# Minibinder variants against Chlamydia CT_736

The target is UPF0098 protein CT_736 from Chlamydia trachomatis serovar D.

Target sequence: MQLTSQAFSYGRPIPKKYSCQGVGISPPLSFSDVPREAKSLVLIVEDPDVPPSVREDGLWIHWIVYNLSPVVSNLAEGAQIFAVQGLNTAGEIGYCPPCPPDAKHRYYFYAYALDVVLSDEEGVTKEQLLEAMDGHIIATAELMGTYEKD

Starting binder: MTKEEARAEIARKTEMAETITPETFEEARKAFLAIAQEAEKVFSDKAVYRRWARELRMLGDAKSLSPEEKVVQLQHIFIRIQHSAENGADEQ

Predicted structure:
């Protein structure tokens, strides 16, 4: 399974459009080679480079999406999501754009293919989602982009 | 309508859901929207059924999706509805 973007390659800068310094919509994403037995997809976007002075755990969850169709190959930029969205670290549901306060940060986009459909309960945290996914992950993919404020 | 009747109505839509085409999309979408609205009255997970009703309306108006993509999304929404009716807060 692979996760890619038309807007940036692995390890390259995320365009300003998808950040707090631009429109702040979600980037375009493509899923390929998804296992045929997959029943749903999960997308988690996170920044592990948060200064301890901002967050003790050094982690910011930017986007949680689950119960995506496993046969959806593309999410357009700013896509309407026909799935369930969880809580980001801002305490909101949906995409939280990159807004690193101090330096260039890494933004990891993790995709998971599951052999089940999950509960449609809204507002799930990353920790709750990982618990529900335990024992059901049949493939993973990773995309990483960087962002630094002007 | 009882919870048993709502589950039976959802189950009766399985063949419709499996055979959706771009040509039958609107008929199926409206049928699933009606079921979601009726299921909300019966099941305790009301927020979940309200969200599906919203998703079904949004999908009807989604201009960025091809007709084939809309069929795929509609089929998956039905799978999620069916899963919740069988496994939601009103079940053991």

All structures and binding effects here come from a prediction model, so they are presumably reasonable estimates, but none is measured.

## 1. His76Phe

What happens when phenylalanine replaces His76 in the binder's fourth helix?

Result: Predicted affinity is higher, and this candidate becomes the parent, the design that further mutations build on. Histidine hydrogen-bonds to the target's Asn67 backbone and touches Leu68 and Ser69. Phenylalanine gives up that bond but lies against target Lys39, Ser40 and the Asn67–Pro70 loop. Broader packing probably outweighs the loss.

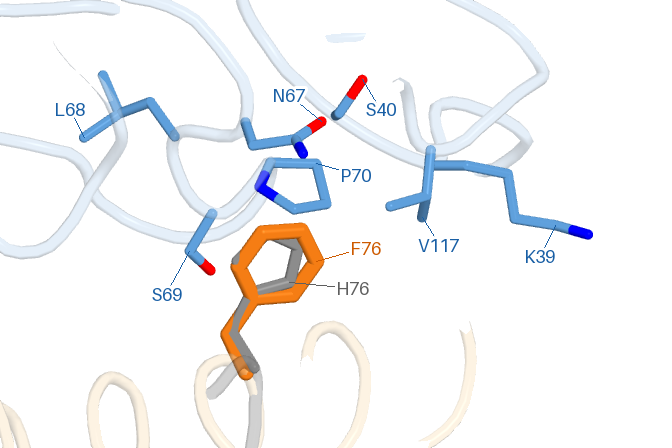
His76Phe, with the old side chain gray, the new one orange, and target residues, including Lys39 and Asn67–Pro70, blue. Throughout, dashed lines are the polar contacts of just the one model drawn; the text follows the consensus of the predictions, so the two can differ.

## 2. Trp52Phe and Glu69Asp

How does the binder fare with smaller side chains at 52 in helix 3 and 69 in helix 4?

Result: It ranks higher, and both mutations are kept. Phe52 still rests against target Asp120 without tryptophan's hydrogen bond, position 69 has no lasting contact either way, and binder His83 gains target Leu118. These contacts do not clearly explain the improvement, and neither mutation can be credited alone.

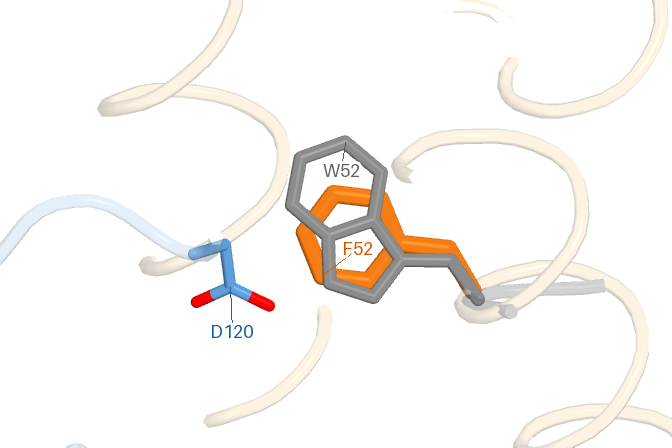
Trp52Phe beside target Asp120.

## 3. His83Trp

What does a larger ring do late in helix 4?

Result: Predicted binding is about the same, so the parent stays. Tryptophan preserves histidine's hydrogen bond to the target's Val117 backbone and its packing against Val117 and Leu118. It also reaches Ser119, apparently to little effect.

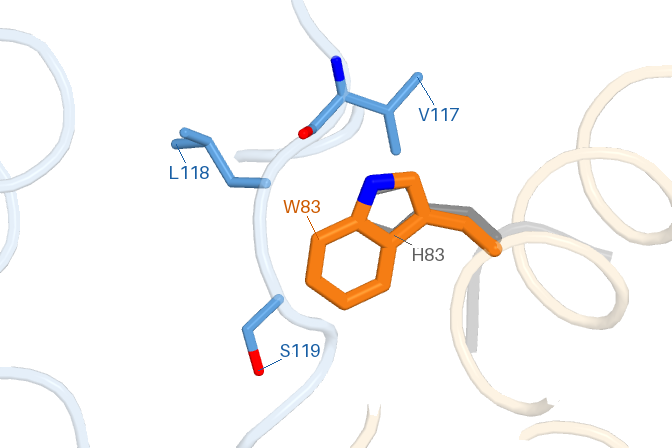
His83Trp with target Val117, Leu118 and Ser119.

## 4. Ala11Leu, Gln73Tyr, Phe76Gln and Ile77Leu

What follows from one mutation in helix 1 and three in helix 4?

Result: The calculation disfavors this candidate, and it is dropped. Gln76 bonds to the target's Lys39 backbone, but its packing shrinks to Leu68 and Ser69. Tyr73 keeps target Phe82 and adds target Val72, while neither new leucine makes a lasting contact. Losing the ring at 76 is a plausible cause, though not isolated here.

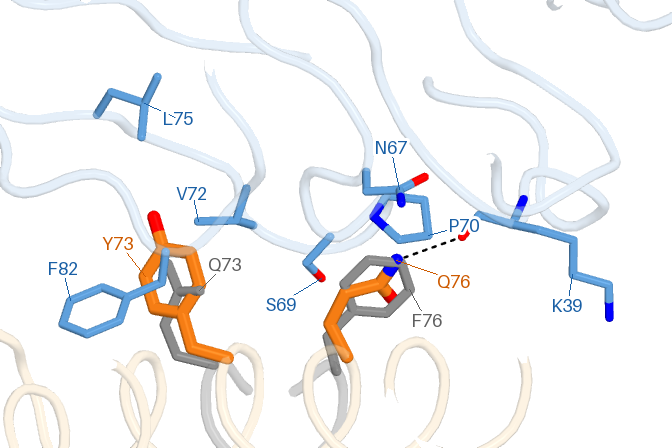
Phe76Gln and Gln73Tyr with target Lys39, Ser69, Val72 and Phe82.

## 5. Phe76Gln and His83Asn

How do amides compare with rings at these helix 4 positions?

Result: Predicted binding is weaker, and the parent stands. Gln76 bonds to the target backbone at Lys39 and Asn67 but covers less surface. Asn83 still touches target Val117, with its backbone bond shifted to Leu118. The new hydrogen bonds seem not to repay the lost packing.

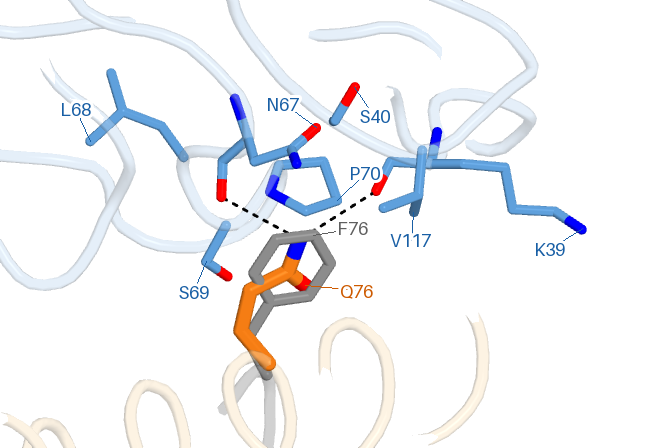
Phe76Gln near target Lys39, Ser40 and Asn67–Pro70.

## 6. Arg51His and Ile77Trp

What if histidine enters helix 3 and tryptophan enters helix 4?

Result: The candidate ranks level with the parent and is not kept. Arg51's salt bridge to target Glu122 and bond to the Asp120 backbone vanish, leaving His51 only grazing the target. Trp77 makes no lasting contact. New contacts elsewhere, including binder Ala47 against target Glu122, may compensate.

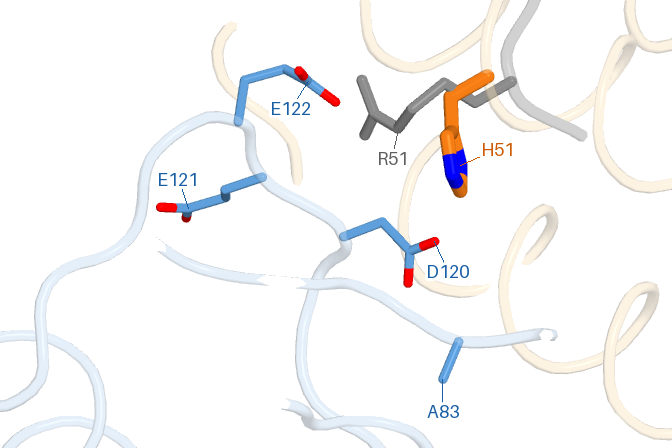
Arg51His with target Ala83, Asp120 and Glu122.

## 7. Glu55Leu and Phe76His

How does leucine in helix 3 combine with the original histidine at 76?

Result: Predicted affinity is essentially unchanged, and the parent remains. Leu55 touches target Phe82 as glutamate does. His76 packs less widely than phenylalanine but bonds to the target backbone at Lys39 and Asn67. Since histidine alone ranks below phenylalanine, Leu55 or a new salt bridge from binder Arg54 to target Glu122 may offset the cost.

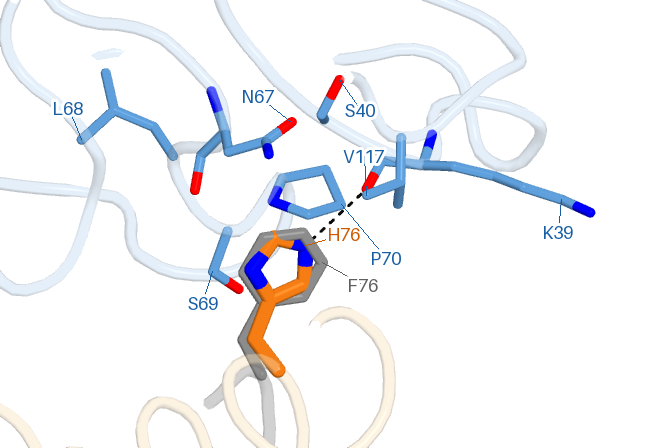
Phe76His among target Lys39, Asn67 and Ser69.

## 8. Gln73Arg

Does a positive charge at this helix 4 position matter?

Result: By the model, this candidate is about as likely to bind as the parent, which stays. Arginine retains target Phe82 and adds target Val72, but forms no salt bridge that would make use of its charge.

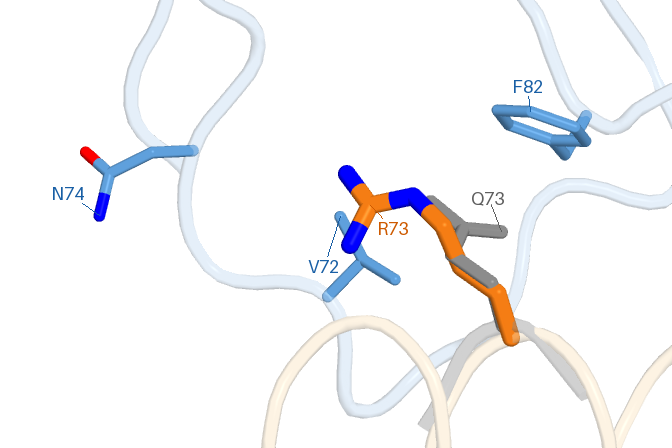
Gln73Arg near target Val72, Asn74 and Phe82.

## 9. Glu55Gln

What comes of exchanging this helix 3 acid for its amide?

Result: The ranking holds steady, and the mutation is left out. Glutamine stays against target Phe82 and, being able to donate hydrogen bonds, engages the backbone of Ile81 and Ala83. Those bonds may merely replace ones made with water.

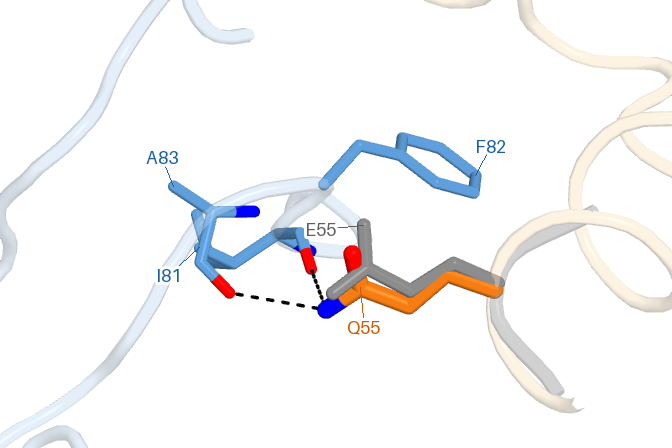
Glu55Gln with target Ile81, Phe82 and Ala83.

## 10. Val48Pro, Phe76His, Ile79Glu and His83Asn

What is the effect of proline in helix 3 alongside three polar replacements in helix 4?

Result: Predicted affinity is far lower, so the parent is retained. Pro48 still touches target Asp120, but binder Arg80 loses its packing there. His76 covers less of the target, Glu79 loses isoleucine's faint contact with target Val117, and Asn83 bonds to the Leu118 backbone instead of Val117. Proline may also strain its helix, but the individual costs cannot be separated.

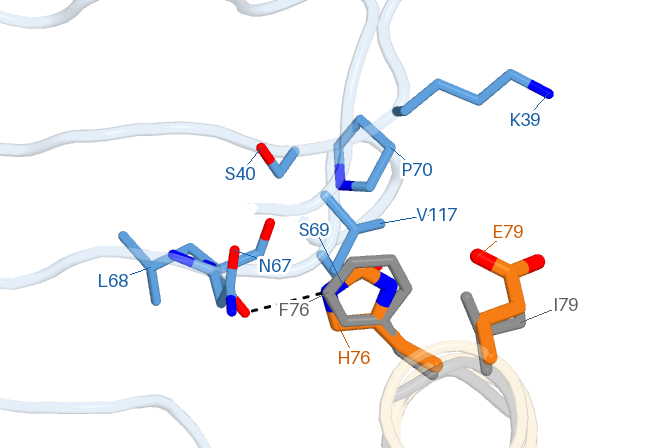
Phe76His and Ile79Glu with target Asn67–Pro70 and Val117.

## 11. Phe76Gln

What does glutamine at 76 do by itself?

Result: This candidate ranks lower and is set aside. Glutamine bonds to the target backbone at Lys39, Asn67 and Leu68, yet packs only against Leu68 and Ser69. With the mutation isolated, the inference is firmer that this patch prefers a broad nonpolar ring to added hydrogen bonds.

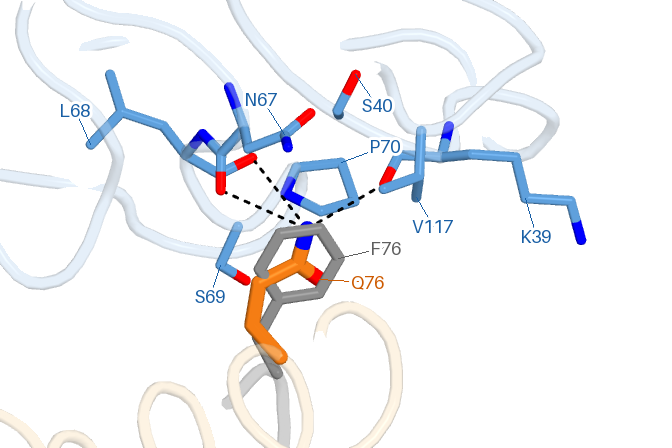
Phe76Gln beside target Lys39, Asn67, Leu68 and Ser69.

## 12. Arg51Asn, Leu59Tyr, Val72Ile and Phe76Asn

What happens when these interface positions in helices 3 and 4 change together?

Result: The model finds binding far less likely, and the parent stays. The original residues touch target Glu122, Phe82, Val71 and the Asn67 loop, respectively. The candidate cannot be placed reliably, so no new contacts explain the drop, though losing Phe76 probably contributes.

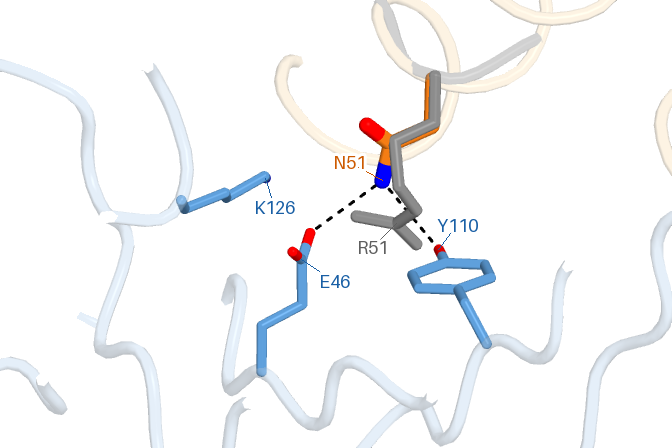
Arg51Asn, with the parent overlaid on the new pose, near target Glu46, Tyr110 and Lys126.

## 13. Phe52Asn, Ala62Trp, Phe76Glu and Ser84Lys

How does the binder respond when two phenylalanines turn polar, a loop gains tryptophan and helix 4 gains lysine?

Result: Predicted binding is much weaker, and nothing carries forward. In the parent, Ala62 and Ser84 only brush the target, while Phe52 and Phe76 lie against target Asp120 and the Asn67 loop. Removing both rings may undermine the interface, but the new pose is too uncertain to tell.

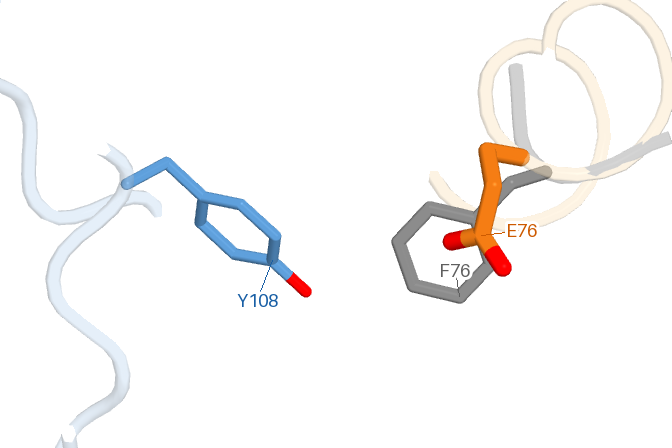
Phe76Glu, with the parent overlaid on the new pose, near target Tyr108.

## 14. Met58Gln, Val72Ala, Gln73Tyr and Ala89Pro

What do these mutations across helix 3, helix 4 and the tail do together?

Result: The calculation slightly favors this candidate, which becomes the parent. Gln58 keeps methionine's contacts with target Gln80 and Phe82 and adds a hydrogen bond to Gln80. Tyr73 extends from target Phe82 to Ser69 and Val72. Binder Ala72 loosens its contact with target Val71, and Pro89 makes no lasting contact. Wider packing by tyrosine may help, but no mutation is isolated.

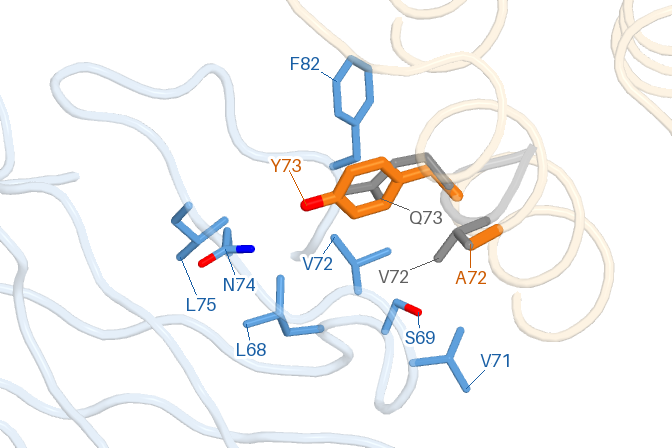
Gln73Tyr and Val72Ala with target Ser69, Val71, Val72 and Phe82.

## 15. Asp69Val and His83Ser

What follows from valine and serine at opposite ends of helix 4?

Result: Predicted affinity hardly moves, and the parent is kept. Val69 only grazes target Val72, which aspartate packs against. Ser83 retains target Val117 but loses the backbone bond and the Leu118 contact, suggesting that these interactions contribute little.

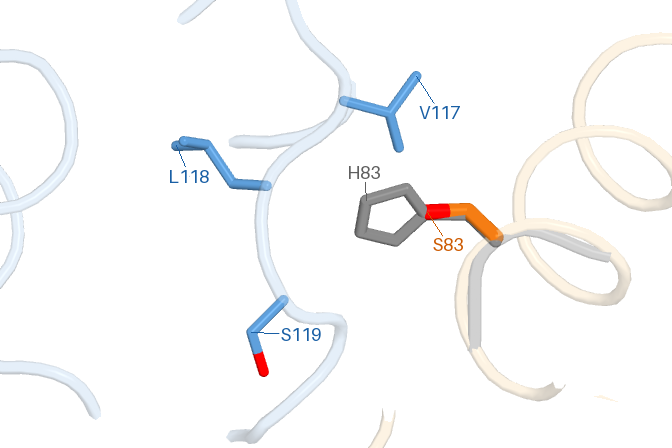
His83Ser beside target Val117, Leu118 and Ser119.

## 16. Glu55Gln and Gln58Met

What if helix 3 loses an acid and regains its methionine?

Result: The two designs rank alike, so the parent stays. Gln55 removes a negative charge near target Asp120 and bonds to the backbone of Ile81 and Ala83. Met58 keeps the packing but loses the bond to target Gln80. Since Glu55Gln alone is neutral in candidate 9, that bond is probably dispensable.

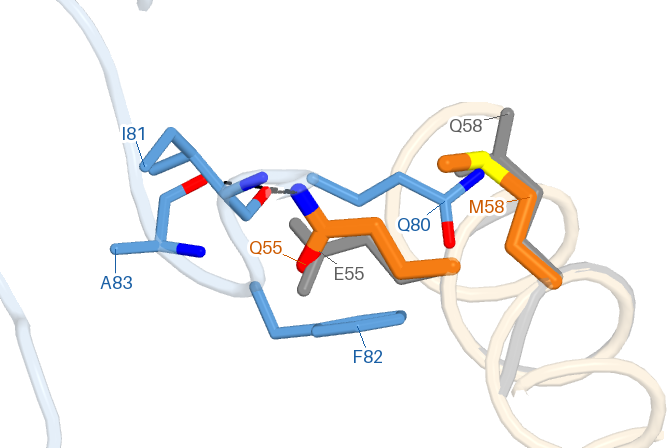
Glu55Gln and Gln58Met along target Gln80–Ala83.

## What the target wants

Candidate 14 is the best overall and ranks far higher than the start. It carries Trp52Phe, Met58Gln, Glu69Asp, Val72Ala, Gln73Tyr, His76Phe and Ala89Pro, and its interface is predicted with confidence.

Final binder: MTKEEARAEIARKTEMAETITPETFEEARKAFLAIAQEAEKVFSDKAVYRRFARELRQLGDAKSLSPEDKVAYLQFIFIRIQHSAENGPDEQ

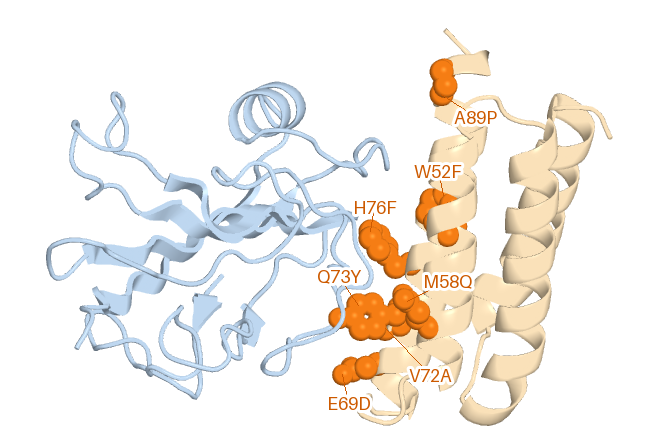
The final complex, with the target pale blue, the binder pale orange and side chains that differ from the start as orange spheres.

The predictions most clearly favor phenylalanine at binder position 76, spread across target Lys39, Ser40 and Asn67–Pro70. Target Phe82 is surrounded by binder positions 55, 58, 59, 65 and 73, where side chains long enough to pack seem suitable, whether polar or not. At the target's acidic Asp120–Glu122 loop, the favored design packs Val48 and Phe52 and forms salt bridges through Arg51 and Arg80. Arg51 appears replaceable in one combination, and Arg80 is never varied. Position 83, against target Val117, tolerates both large and small residues.

The predictions argue against trading the ring at 76 for a polar side chain, particularly alongside several other interface mutations. Across these candidates, they favor preserving broad packing over collecting extra backbone hydrogen bonds.